Mutating a minibinder against an AsnC-like helix-turn-helix protein

The target was an AsnC-like helix-turn-helix protein from Propioniferax innocua.

Target sequence: MNACDGGRLVDRLADPHRSGSVSHNKTRRRFPDTGAYLKGDVMTVQSYVLVQTLVGQAAEVAENLRQIPGVTRAEDVIGPYDIIVHAEADSVDELGAMIVSKIQQSEGITRTVTCSVVNL

Starting binder sequence: SRRLANLPKEAVLVLAAAMEAEAREALRGVDPRIRERIIELFRRIKRAIREGDPRIVAYADELERLGRRAGWPHSFDVLRGAYRRRQ

Every structure and binding outcome described here was computed, and none was measured.

1. Val14Tyr changed a valine in the binder's first helix that sat against the target's Tyr48, Cys115 and Leu120. Introduced into the starting design, it produced a large loss in predicted binding. The variant could not be placed reliably on the target, probably because a tyrosine ring needed more room than the compact valine had. The starting sequence remained the working design.

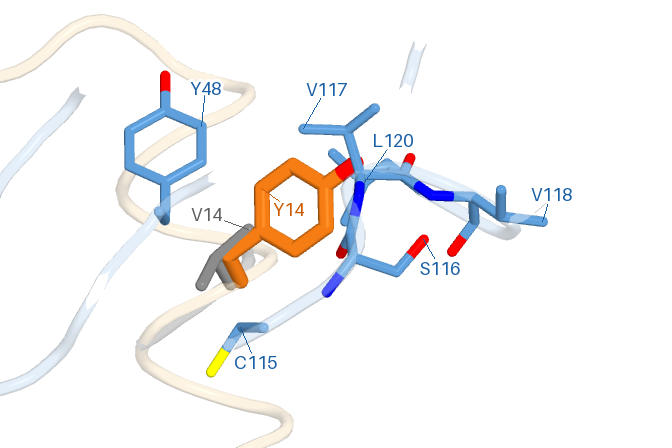
Val14Tyr overlaid on the earlier pose near target Tyr48, Cys115 and Leu120, with the old side chain gray, the new one orange and target residues blue. Only one of the repeated predictions is pictured each time, with dashes for its possible hydrogen bonds; the discussion ignores those that don't recur across predictions.

2. Glu22Trp replaced a first-helix glutamate that hydrogen-bonded to target Tyr81 and formed a salt bridge with target Arg111. The resulting binder was predicted to be looser than the working design. Tryptophan reached target Pro80 but kept neither polar interaction, while binder Trp72 lost Pro80 and binder His74 lost both Gly79 and Pro80. One new nonpolar contact apparently did not cover those losses.

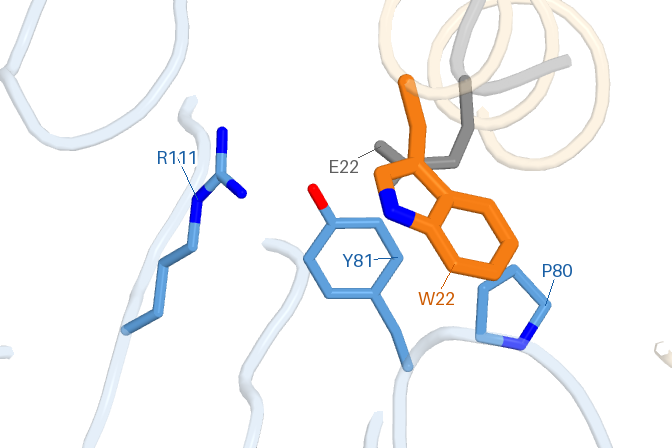
Glu22Trp with target Pro80, Tyr81 and Arg111.

3. Leu4Ile altered a residue in the binder's N-terminal loop that rested on target Val77. The variant showed essentially unchanged predicted binding. Isoleucine only grazed target Asp76, and binder His74 lost touch with target Gly79, so the original contacts may have contributed little. Leucine stayed.

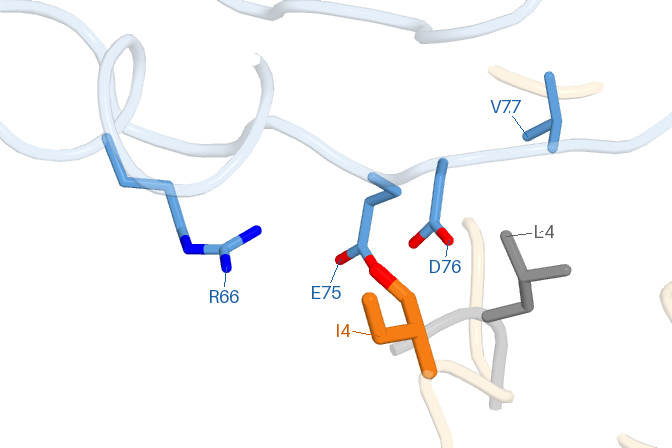
Leu4Ile with target Arg66, Glu75, Asp76 and Val77.

4. Arg50Trp was in the binder's second helix, where the arginine just brushed target Leu120. After the mutation, the computed affinity was lower, and no dependable binding pose emerged. So faint an original contact did not explain the drop, though a rigid ring in place of a flexible, charged chain may have disturbed the binder's own packing.

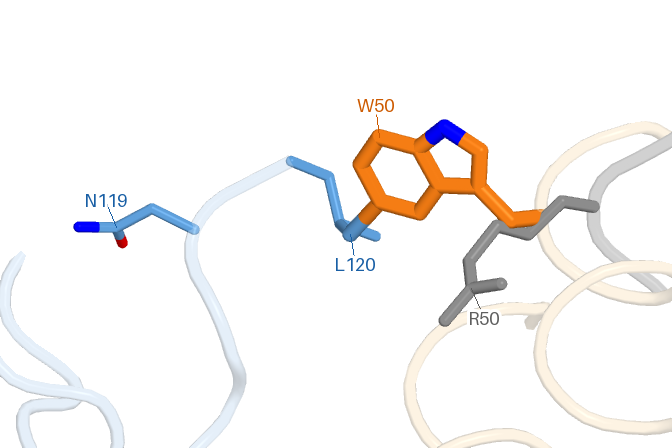
Arg50Trp with target Asn119 and Leu120.

5. Arg3Tyr and Val14Lys came together. Binder Arg3 lay in the N-terminal loop near the like charge of target Arg66, and Val14 contacted target Tyr48, Cys115 and Leu120. Introduced into the working design, the pair produced a large loss in modelled binding and left the pose uncertain. A long, charged lysine would plausibly fit valine's largely nonpolar site poorly, but the two effects could not be separated.

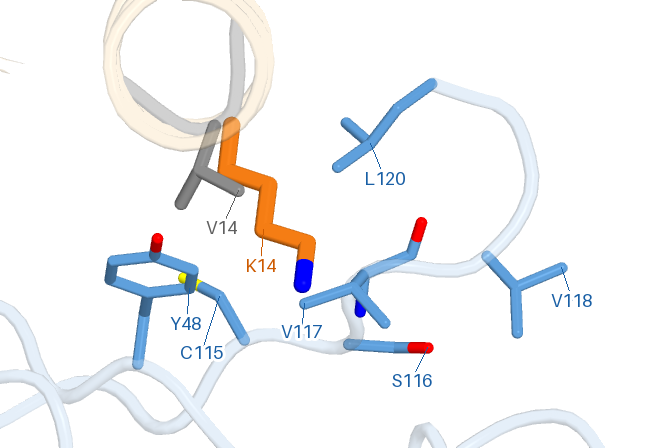
Val14Lys overlaid on the earlier pose near target Tyr48, Cys115 and Leu120.

6. Glu25Tyr changed a first-helix residue with no consistent target contact. The resulting binder was predicted to be about as tight as the working design. Tyrosine found no lasting partner either, which suggested that the position lay outside the interface, and it was not kept.

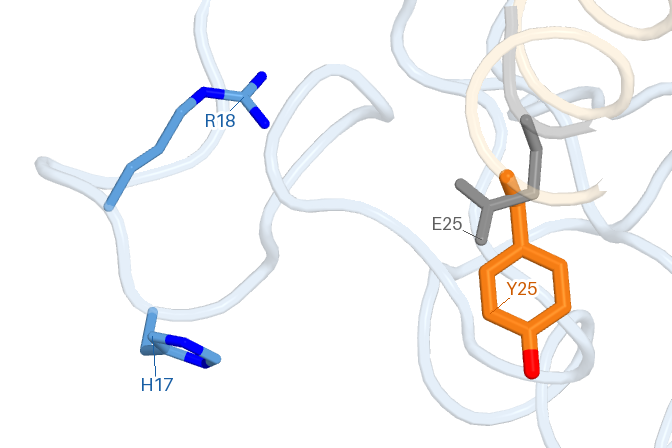
Glu25Tyr with target His17 and Arg18.

7. Leu13Lys put a charge at a first-helix position that lightly touched target Leu120. The variant showed poorer predicted binding. The binder shifted, lysine made no stable contact, and binder Glu10 and Val14 both lost hold of Leu120. The leucine may have helped maintain a nonpolar surface for the target's C-terminal residue.

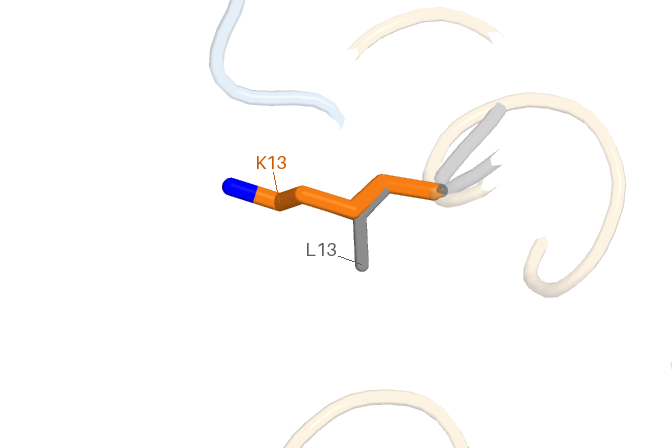
Leu13Lys, with the old binder overlaid on the new pose and no target residue close enough to draw.

8. Leu7Tyr and Met19Ile changed two contact residues: binder Leu7, in the loop, lay against target Glu75 and Ile84, and Met19, in the first helix, against target Pro80. After both mutations, the expected affinity was much lower, with no well-defined complex. Tyrosine may have crowded the first site, or the shorter, branched isoleucine may have fitted the second poorly. Neither was tested alone.

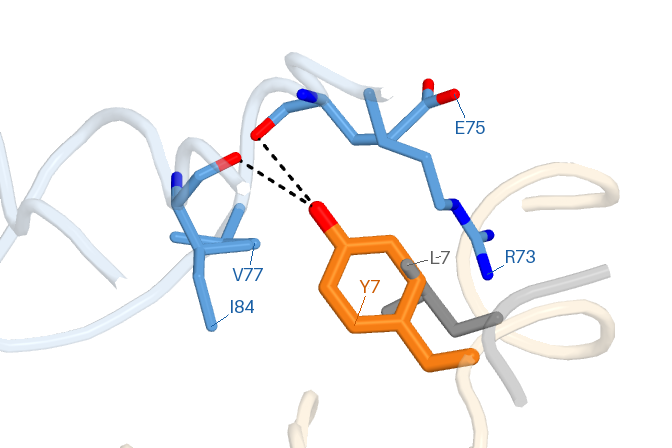
Leu7Tyr with target Arg73, Glu75, Val77 and Ile84.

9. Leu13Phe placed an aromatic ring where the binder's leucine skimmed target Leu120. Introduced into the working design, it produced no net change in predicted binding. Phenylalanine packed against target Val118 and Leu120, and binder Lys9 also reached Leu120. However, binder Glu10 lost its hydrogen bond to target Tyr48, and Val14 lost Leu120. The gains and losses seemed to cancel, and leucine stayed.

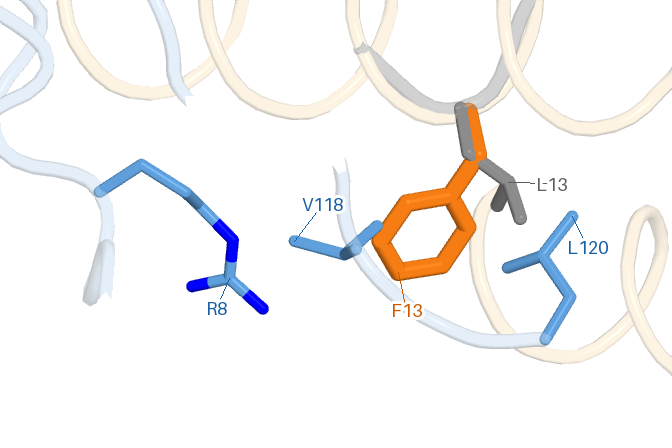
Leu13Phe with target Arg8, Val118 and Leu120, the old binder overlaid on the new pose.

10. Ala11Arg and Phe76Tyr were combined. Binder Ala11, in the first helix, sat against target Tyr48, and Phe76, in a later loop, against target Pro80. The resulting binder was predicted to be far looser than the working design and had no trustworthy pose. Arginine could have been too big for a space filled by a methyl group, although the added hydroxyl at position 76 could also have contributed.

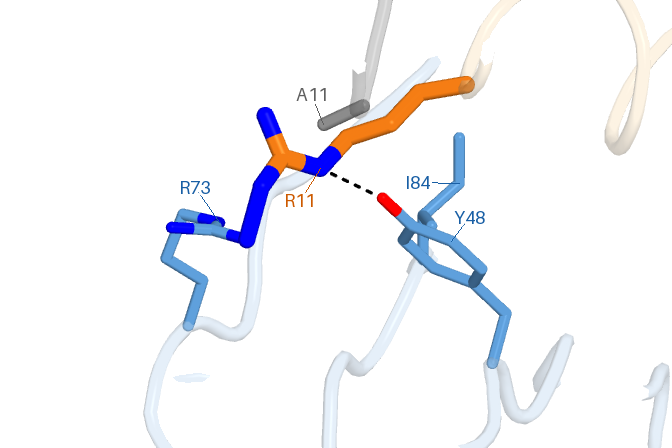
Ala11Arg with target Tyr48, Arg73 and Ile84.

11. Leu15Tyr was paired with Glu36Arg. Binder Leu15, in the first helix, contacted Leu50 and Ile84 on the target's strands, while Glu36, in the second helix, had no regular target partner. The variant showed much better predicted binding and became the working design. Tyr15 retained Leu50 and Ile84, extended to target Val77, Pro80 and Tyr81, and hydrogen-bonded to the Tyr81 backbone. The pose moved: binder Met19 and Glu22 now packed against Tyr81, and binder Asp77 formed a backbone-to-backbone hydrogen bond with target Ile78. Binder Trp72 lost Pro80 and His74 lost Gly79. Tyrosine appeared well suited here, with a ring to cover nonpolar surface and a hydroxyl able to meet the backbone of the adjoining loop. Arg36 stayed clear of the interface, but without either single mutant the gain belonged to the pair.

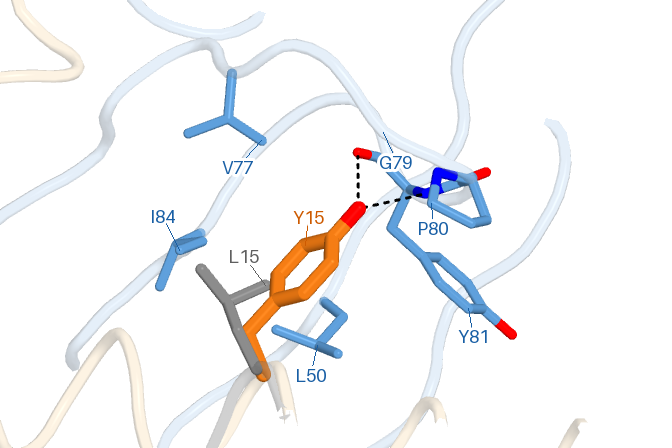
Leu15Tyr with target Leu50, Val77, Gly79, Pro80, Tyr81 and Ile84.

12. Pro8Arg replaced the proline just before the binder's first helix, which rested on target Arg73. After the mutation, the predicted affinity was much lower, and the binder's placement was unresolved. Losing proline may have freed a loop that needed to be rigid, and the new positive charge may have been repelled by Arg73.

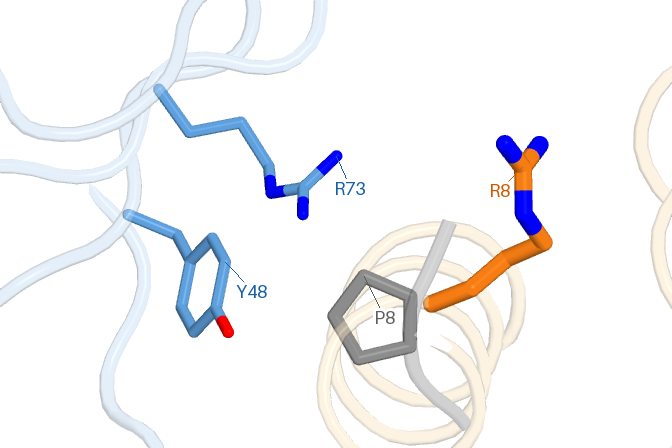
Pro8Arg overlaid on the earlier pose near target Tyr48 and Arg73.

13. Val14Tyr was tried with Glu22Arg. In the working design, binder Val14 touched target Tyr48 and Cys115, and Glu22 both packed against and hydrogen-bonded to target Tyr81. Together the mutations produced a large loss in computed binding, with no reliable pose. Val14Tyr had done the same alone in the starting design, so it may have been enough. Reversing the charge near target Arg111 could have added a penalty, but this was not isolated.

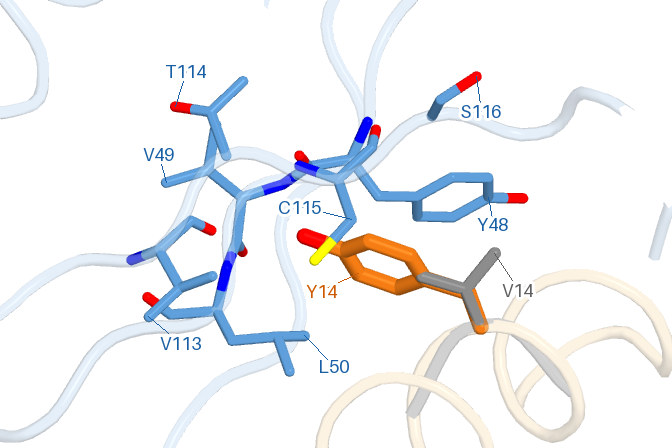
Val14Tyr overlaid on the earlier pose near target Tyr48, Leu50, Val113 and Cys115.

14. Gly81Ala added a methyl group in the binder's fourth helix, at a position with no persistent target contact. The resulting binder was predicted to be tighter and became the working design. Alanine made no steady contact either, so the contacts did not explain the gain. Since alanine favors helices more than glycine does, it may have steadied the helix that began near target Ile78.

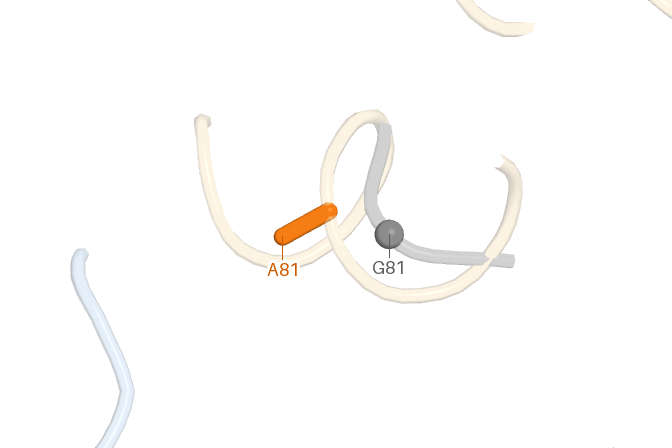
Gly81Ala, with no target residue close enough to draw.

15. Pro8Ala and Leu13Met changed the binder proline that lay on target Arg73 and the leucine that grazed target Leu120. The variant showed much poorer predicted binding, and its pose was uncertain. Alanine could not repel Arg73, so loss of proline's shape or rigidity was an explanation that fitted both replacements at position 8. Met13 may have shared responsibility.

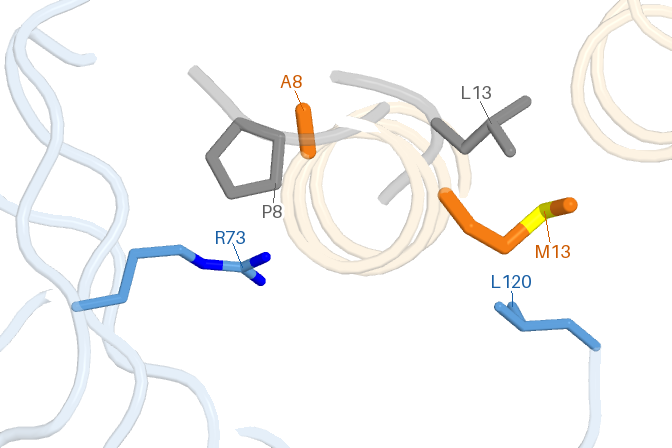
Pro8Ala and Leu13Met with target Arg73 and Leu120.

16. Ser1Arg changed the binder's first residue, which made only glancing contact with target Asp76. After the mutation, the expected affinity was about the same. Despite their opposite charges, arginine formed no lasting contact with Asp76, perhaps because the chain end was mobile. Serine stayed.

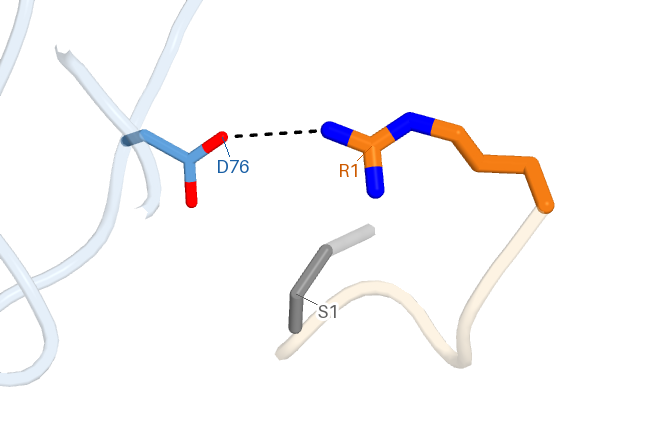
Ser1Arg with target Asp76, the old binder overlaid on the new pose.

The best design overall was variant 14, carrying Leu15Tyr, Glu36Arg and Gly81Ala. It was predicted to bind far better than the starting design, with a confidently modelled interface.

Final binder sequence: SRRLANLPKEAVLVYAAAMEAEAREALRGVDPRIRRRIIELFRRIKRAIREGDPRIVAYADELERLGRRAGWPHSFDVLRAAYRRRQ

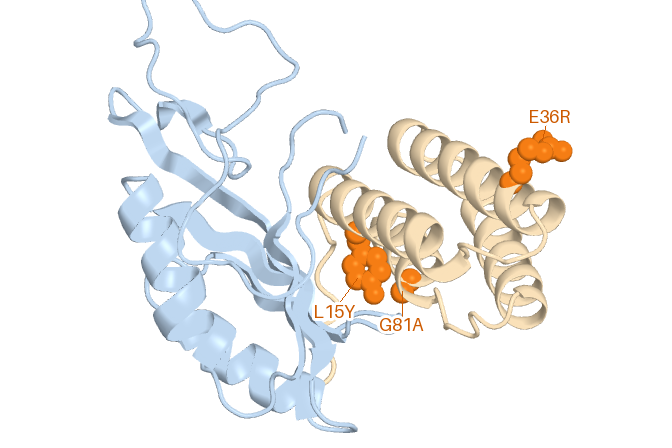
The final complex, with the target pale blue, the binder pale orange and side chains that differ from the start as orange spheres.

The predictions favored a binder whose first helix lay across the target's strands and Val77–Tyr81 loop. That meant small nonpolar residues at binder positions 11 and 14 against target Tyr48, with Val14 also meeting Cys115 and Leu120. Position 15 had room for tyrosine, reaching from target Leu50 and Ile84 to the Tyr81 backbone, though it was only tested alongside Arg36. Glutamates flanked this patch, with binder Glu10 hydrogen-bonding to target Tyr48 and Glu22 engaging Tyr81 and Arg111.

Around that helix, the favored design kept binder Pro8 on target Arg73 and Leu7 on Glu75 and Ile84. Binder Met19, His74 and Phe76 covered target Pro80, and the backbones of binder Asp77 and Val78 hydrogen-bonded to target Ile78, with alanine preferred over glycine at binder position 81.

The predictions argued against tyrosine at binder position 14, replacing Pro8, lysine at 13, and tryptophan at 22 or 50. Lysine at 14 and larger residues at 7 and 11 were also suspect, though seen only in double mutants. The changes tried at binder positions 1, 4 and 25, and phenylalanine at 13, offered no predicted benefit.